# Side-chain swaps in a minibinder against a DUF2185 domain-containing protein

The target is a DUF2185 domain-containing protein from Bacteroidales.

Target sequence: MKLKEEQKNKSVLTTSYVLTNGSPVTFVLYDEDGDWQLFGEEDVTDDEDAYLVSVDEILEMEPALRKLPDLQPGQAATREKDSTRWFIVEEEK

Starting binder sequence: SDEETAEALRATRDRFARRNNRRYQITANIIAGLLRVFDAGGGVADLIPRQLALVNFFVDRYARRRARQ

Predicted complex (target, then binder):
Amino acid sequence: MKLKEEQKNKSVLTTSYVLTNGSPVTFVLYDEDGDWQLFGEEDVTDDEDAYLVSVDEILEMEPALRKLPDLQPGQAATREKDSTRWFIVEEEK
Amino acid sequence: SDEETAEALRATRDRFARRNNRRYQITANIIAGLLRVFDAGGGVADLIPRQLALVNFFVDRYARRRARQ
């Protein structure tokens, strides 16, 4: 599944750092249940920094997500904050 | 029920916390924050709208997993 091909109104999980502070999204998880989790490099210790946004909104805020490769459920991808090249995280046991 | 909701959140938190990856810990930390409401004796009625949306986001997937057996 590519994020850019997902339903535009679907809710995805992100952080206030991404939404409010303009932090780059550097980690994407397409989890085993078909939901998306999109984080920057900031550590998050509580729910107060967590937000749901639509796919359409996060794609507009972080254009690098349009280059996200096809992910299988349970796969994640990472990038360096100054790069638009994504690397799929290898599966762990 | 509030007990079923808390159980779903705990199971989901534990699933993410078991991964040896700092980014999966972020998700576990978020769920742990939501659980503090329940651990203090509260329930779904005590959640603010942002928290309620997050709880529903996590609980919906747990319910689907259980239905698949």

All structures and binding outcomes here are computed predictions, not measurements.

## Trial 1: p.Phe16Lys

In the p.Phe16Lys variant, predicted recognition of the target is poorer. In the binder's first helix, Phe16 rests against target Gln37, whereas lysine forms a salt bridge with target Asp31. Among the shifts elsewhere, binder Arg65 loses its bridge to target Glu32. A new charge pair apparently cannot make up for the aromatic ring, and the starting design remains the running best.

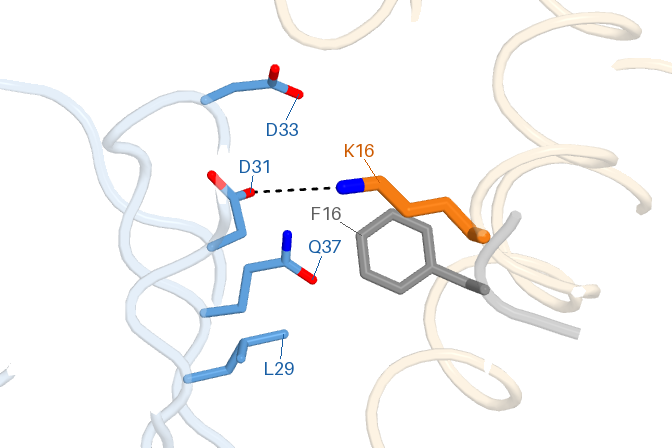
The p.Phe16Lys swap, with the old side chain in gray, the new one in orange, and target Leu29, Asp31, Asp33 and Gln37 in blue. Dashes in these pictures mark polar contacts in a single prediction; the text goes by what most predictions agree on, which may be fewer bonds.

## Trial 2: p.Phe57His

Of the running best and the p.Phe57His variant, the better predicted binder is the variant. Phe57, in the binder's third helix, lies against target Leu13, Asp35 and Leu52. Histidine gives up Leu13 but keeps the others. A ring with polar nitrogens may be a better neighbor for the Asp35 carboxylate while still offering Leu52 a flat face. The swap is carried forward.

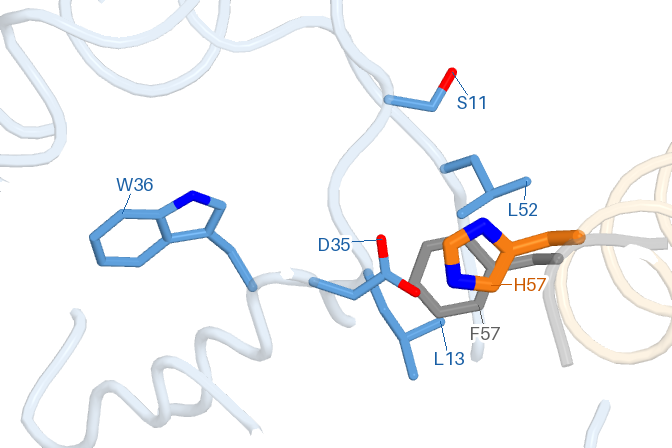
The p.Phe57His swap beside target Leu13, Asp35 and Leu52.

## Trial 3: p.Arg36Glu and p.Arg61Met

Computed affinity following p.Arg36Glu and p.Arg61Met together turns out higher. In the binder's second helix, Arg36 pairs with target Asp46, and glutamate replaces that attraction with a like charge. In its third helix, Arg61 bridges to target Asp31, Asp33 and Asp35, while methionine simply nestles against Asp33 and Asp35. Binder Arg68 also gains a hydrogen bond to the backbone of target Glu32.

The contacts do not readily explain a gain despite lost salt bridges, and neither swap can be credited alone. Both enter the running best.

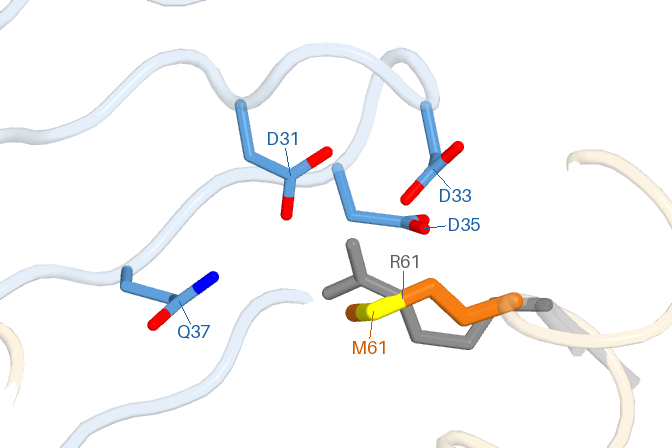
The p.Arg61Met swap among target Asp31, Asp33, Asp35 and Gln37.

## Trial 4: p.Arg19His

Binding is modelled for p.Arg19His, which neither helps nor hurts. Arg19, in a binder loop, lies along target Lys93, whereas histidine only grazes target Glu91. The contact with Lys93 therefore seems to contribute little. The running best keeps arginine.

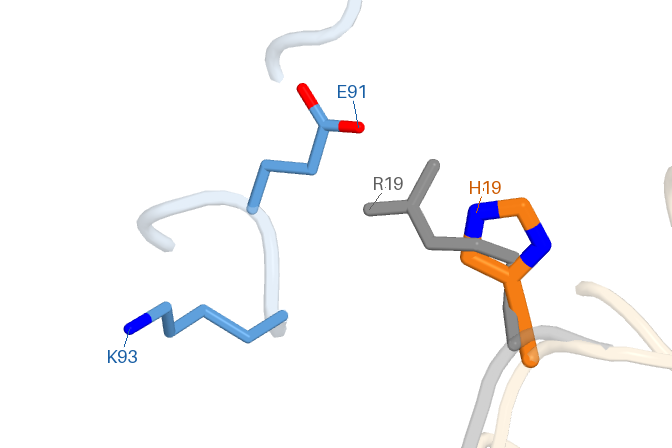
The p.Arg19His swap near target Glu91 and Lys93.

## Trial 5: p.Phe16Asn

In the p.Phe16Asn variant, predicted recognition is far poorer. The binder's ring no longer meets target Gln37, and the small amide finds no lasting partner. Since lysine also does worse here, the position may need aromatic or nonpolar bulk. Binder Phe16 stays.

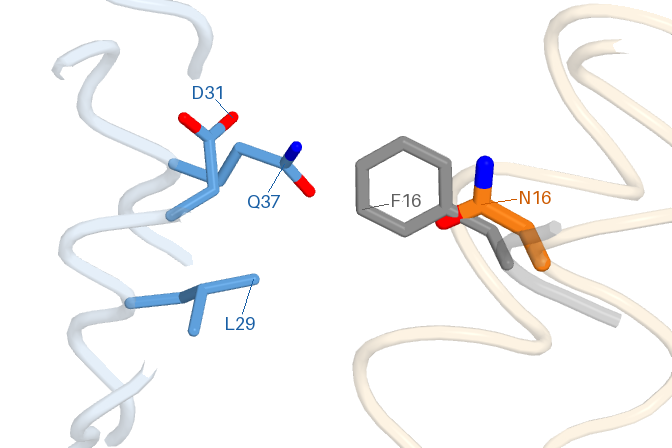
The p.Phe16Asn swap with target Leu29, Asp31 and Gln37.

## Trial 6: p.Arg68Ile

Between the running best and the p.Arg68Ile variant, the better predicted binder is the running best, by a wide margin. Arg68, in the binder's C-terminal tail, forms a salt bridge with target Asp33 and a hydrogen bond to the backbone of target Glu32. Isoleucine can do neither and makes no consistent contact. The arginine probably fastens the tail to this acidic loop, and it is retained.

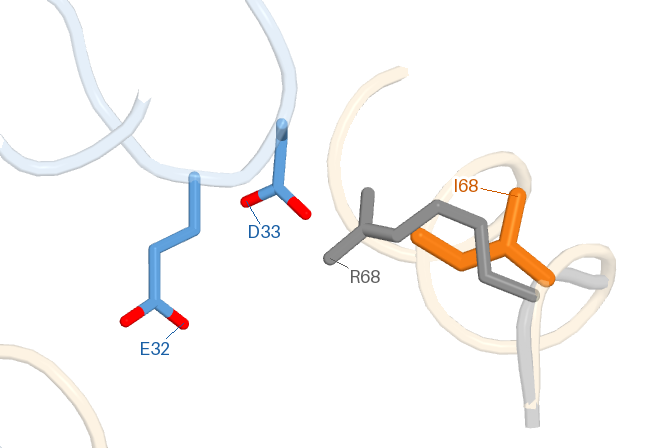
The p.Arg68Ile swap beside target Glu32 and Asp33.

## Trial 7: p.Gly33Ser

Expected affinity following p.Gly33Ser is essentially unchanged. Gly33, in the binder's second helix, scarcely reaches target Asp46 and Asp47. Serine touches both and hydrogen-bonds to the side chain and backbone of Asp47. Such bonds may only repay the cost of stripping water from the polar groups. The swap is not kept.

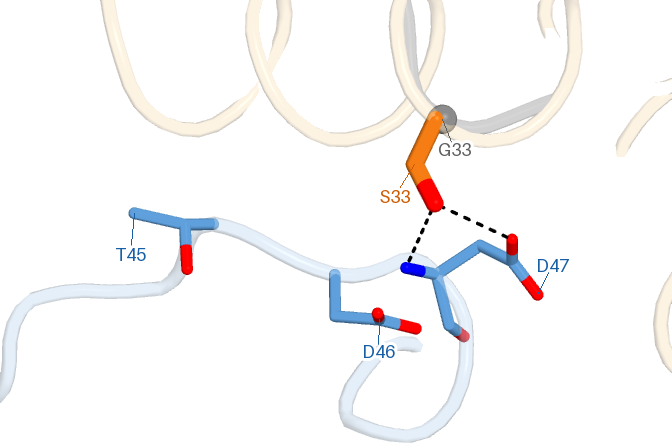
The p.Gly33Ser swap next to target Thr45, Asp46 and Asp47.

## Trial 8: p.Ile26Arg

Binding is computed for p.Ile26Arg, which makes little difference. Ile26, in the binder's second helix, sits against the hydrophobic target residues Phe39 and Val44. Arginine preserves that packing, presumably through its aliphatic stem, and adds hydrogen bonds to the target backbone at Gly40 and Glu42. Losses elsewhere, including binder Phe58 against target Leu13, may offset them. Isoleucine stays.

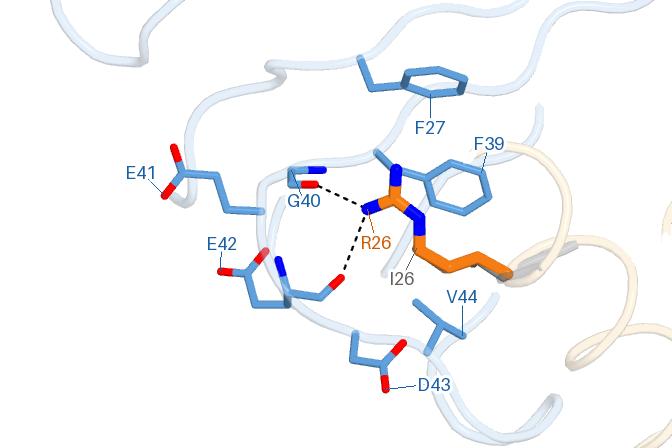
The p.Ile26Arg swap with target Phe39, Gly40, Glu42 and Val44.

## Trial 9: p.His57Asn and p.Arg65Lys

In the variant carrying p.His57Asn and p.Arg65Lys, modelled recognition is much poorer. Both sites are in the binder's third helix. Asparagine keeps histidine's contact with target Leu52 but loses target Asp35. Lysine gives up arginine's salt bridges to target Glu32 and Asp33 and merely brushes the latter. Either loss could matter, and this trial cannot separate them. Neither swap is carried forward.

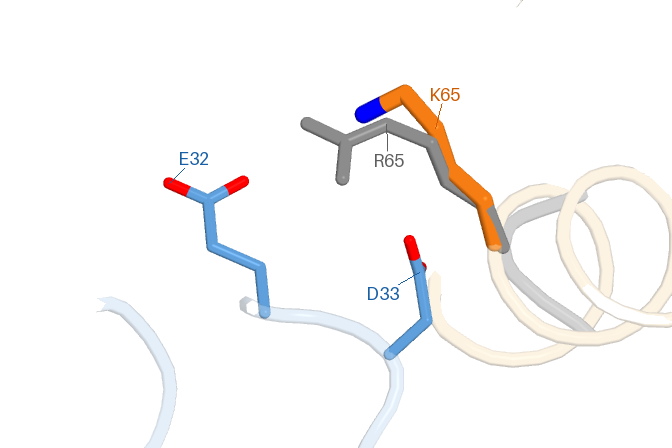
The p.Arg65Lys swap near target Glu32 and Asp33.

## Trial 10: p.Asn29Val

Of the running best and the p.Asn29Val variant, the running best is expected to bind better. Asn29, in the binder's second helix, touches target Thr45 and hydrogen-bonds to the backbone of target Val44. Valine still meets Thr45, but its side chain has no donor. The missing bond is the likely cost, and asparagine remains.

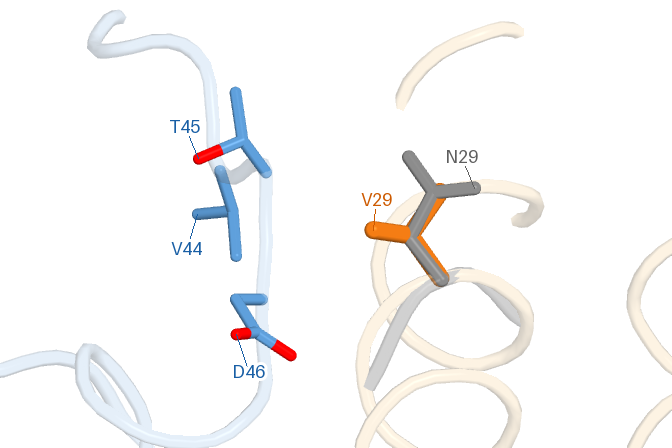
The p.Asn29Val swap beside target Val44, Thr45 and Asp46.

## Trial 11: p.Arg23Gly

Predicted affinity following p.Arg23Gly turns out higher. Arg23, early in the binder's second helix, leans on target Phe27, while glycine only skims target Phe27, Leu29 and Phe39. Nearby, binder Arg22 takes up the contact with Phe27, binder Arg19 bridges to target Glu32, and binder Asn20 meets target Glu92.

Removing the side chain may let this region settle more comfortably, although binder Phe16 and Thr27 both lose hold of target Gln37. The variant becomes the running best.

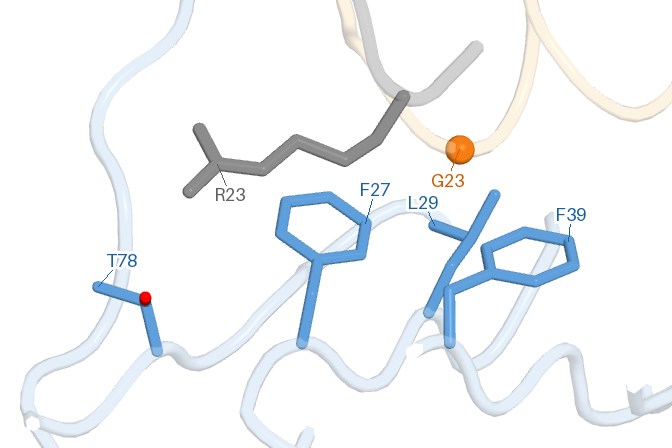
The p.Arg23Gly swap facing target Phe27, Leu29 and Phe39.

## Trial 12: p.Arg15Lys

Binding is modelled for p.Arg15Lys, which hurts it. At this site in the binder's first helix, either residue forms a salt bridge with target Asp33, so charge alone does not explain the result. The cost may be indirect, since binder Tyr24 loses its contact with target Asp31 and its hydrogen bond to the backbone of target Glu32. Arginine is kept.

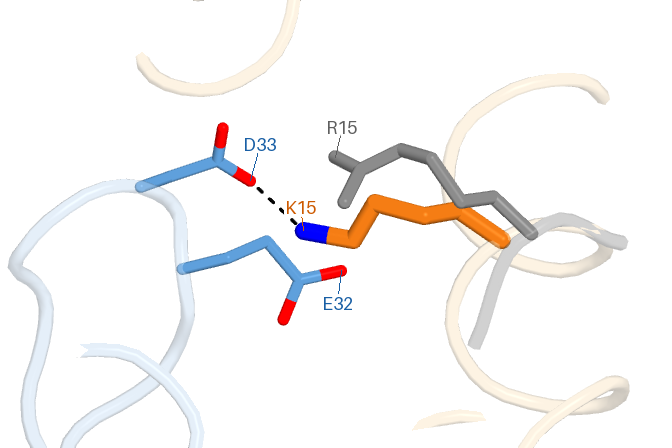
The p.Arg15Lys swap with target Glu32 and Asp33.

## Trial 13: p.Asn20Asp

In the p.Asn20Asp variant, predicted recognition is intact. Asn20, in a binder loop, touches target Glu92 and hydrogen-bonds to its backbone. Aspartate loses these contacts and puts a negative charge near that glutamate. A new hydrogen bond from binder Asn21 to target Glu91 may compensate. The running best is unchanged.

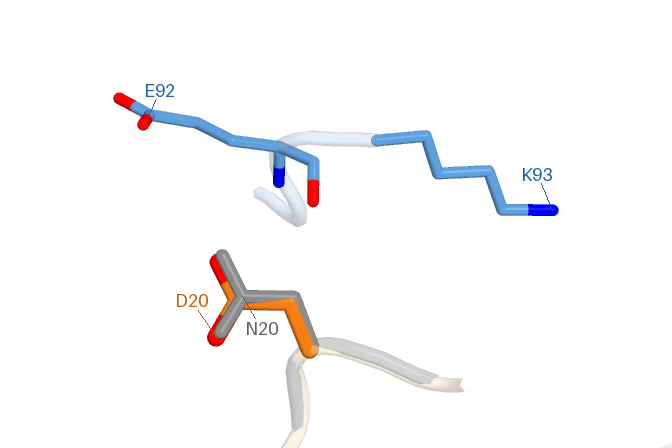
The p.Asn20Asp swap near target Glu92 and Lys93.

## Trial 14: p.Gln51Asn

Between the running best and the p.Gln51Asn variant, the better computed binder is the running best. Either amide, in the binder's third helix, hydrogen-bonds to target Asp47. With the shorter one, however, binder Arg50 loses its salt bridge to Asp47, and binder Asn29 and Ile30 lose their contacts with target Val44 and Leu13, respectively. Keeping the bond at shorter reach may pull the surroundings out of position. Glutamine stays.

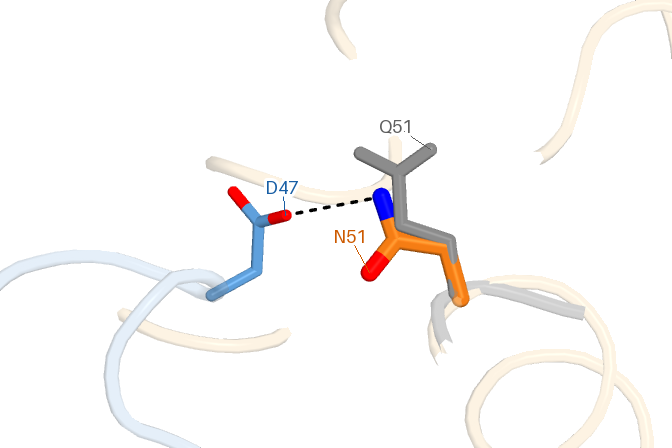
The p.Gln51Asn swap beside target Asp47.

## Trial 15: p.Gly23Met

Expected affinity following p.Gly23Met turns out lower. Where the binder's glycine makes only glancing contact, methionine spreads across target Phe27, Val28, Leu29, Gln37 and Phe39. Yet binder Asn20 loses its packing against target Glu92, and binder Tyr24 lets go of target Asp31 and Glu32. Arginine and methionine both trail glycine, suggesting that bulk here displaces useful neighbors. Glycine remains.

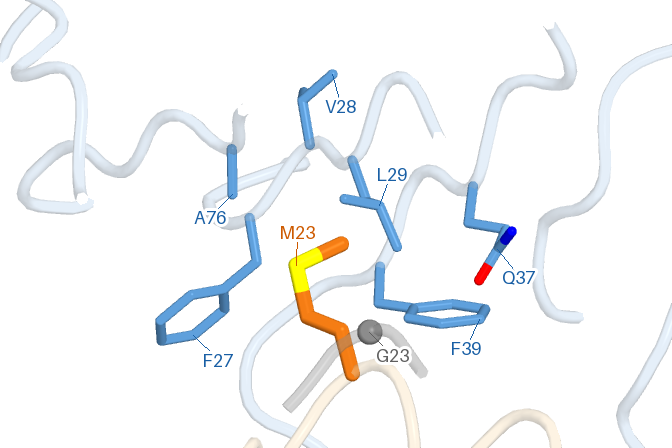
The p.Gly23Met swap facing target Phe27, Val28, Leu29, Gln37 and Phe39.

## Trial 16: p.Arg65Lys

Binding is modelled for p.Arg65Lys alone, which neither helps nor hurts, and the swap is not kept. Binder Arg65 bridges to target Asp33, which lysine hardly reaches. This tolerance points to p.His57Asn, or the combination, as the cause of the drop in trial 9. The inference is tentative, because the running best has since changed and its Arg65 no longer pairs with target Glu32.

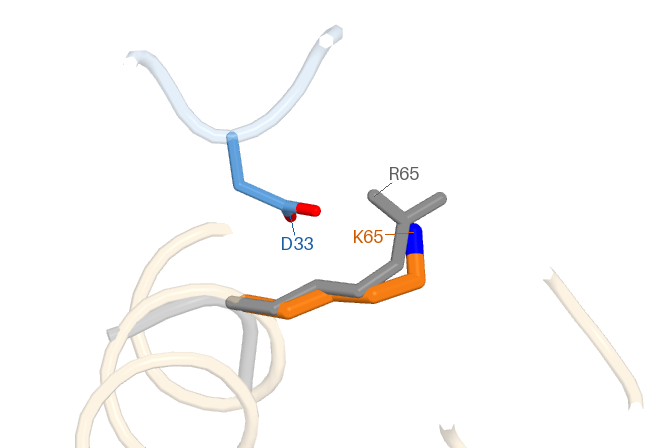
The p.Arg65Lys swap next to target Asp33.

## The final design

The overall best carries p.Arg23Gly, p.Arg36Glu, p.Phe57His and p.Arg61Met. It is predicted to bind far better than the starting design, with a confidently modelled interface.

Final binder sequence: SDEETAEALRATRDRFARRNNRGYQITANIIAGLLEVFDAGGGVADLIPRQLALVNHFVDMYARRRARQ

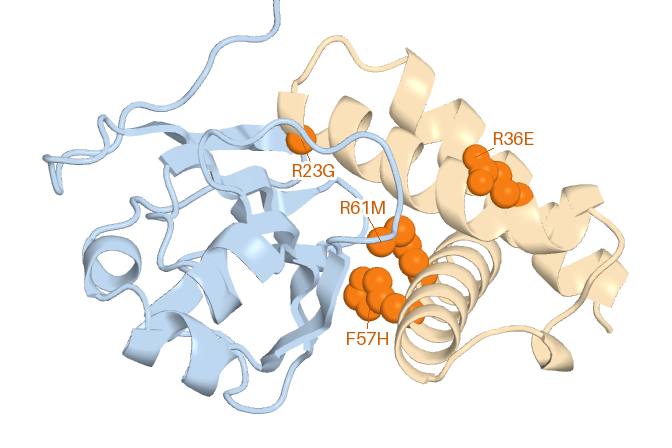
The whole final complex, with the target in pale blue, the binder in pale orange and the side chains that differ from the start as orange spheres.

## What this target wants from a binder

The predictions favor arginine around target Asp33, particularly at binder positions 15 and 68. Not every acid needs a positive partner, however: Arg65 tolerates lysine, and binder Glu36 and Met61 together outperform the original arginines.

Along the target loop from Val44 to Asp47, they favor hydrogen-bonding side chains of suitable length, namely binder Asn29 and Gln51. Binder Arg50 and Arg64 add salt bridges to target Asp47 and Asp35, respectively, while binder Tyr24, Ile30 and Leu54 cover hydrophobic residues, though none of these is tested by a swap. Binder position 26 accepts isoleucine or arginine against target Phe39 and Val44.

Elsewhere on the binder, the predictions favor glycine at 23, histidine's polar ring at 57 and phenylalanine at 16, although Phe16 is tested only before it loses its contact with target Gln37. They disfavor long side chains at 23, polar replacements at 16, shortening at 15 or 51, and nonpolar replacements at 29 or 68. Extra contacts at one position do not reliably improve predicted binding, so each swap needs judging together with its neighbors.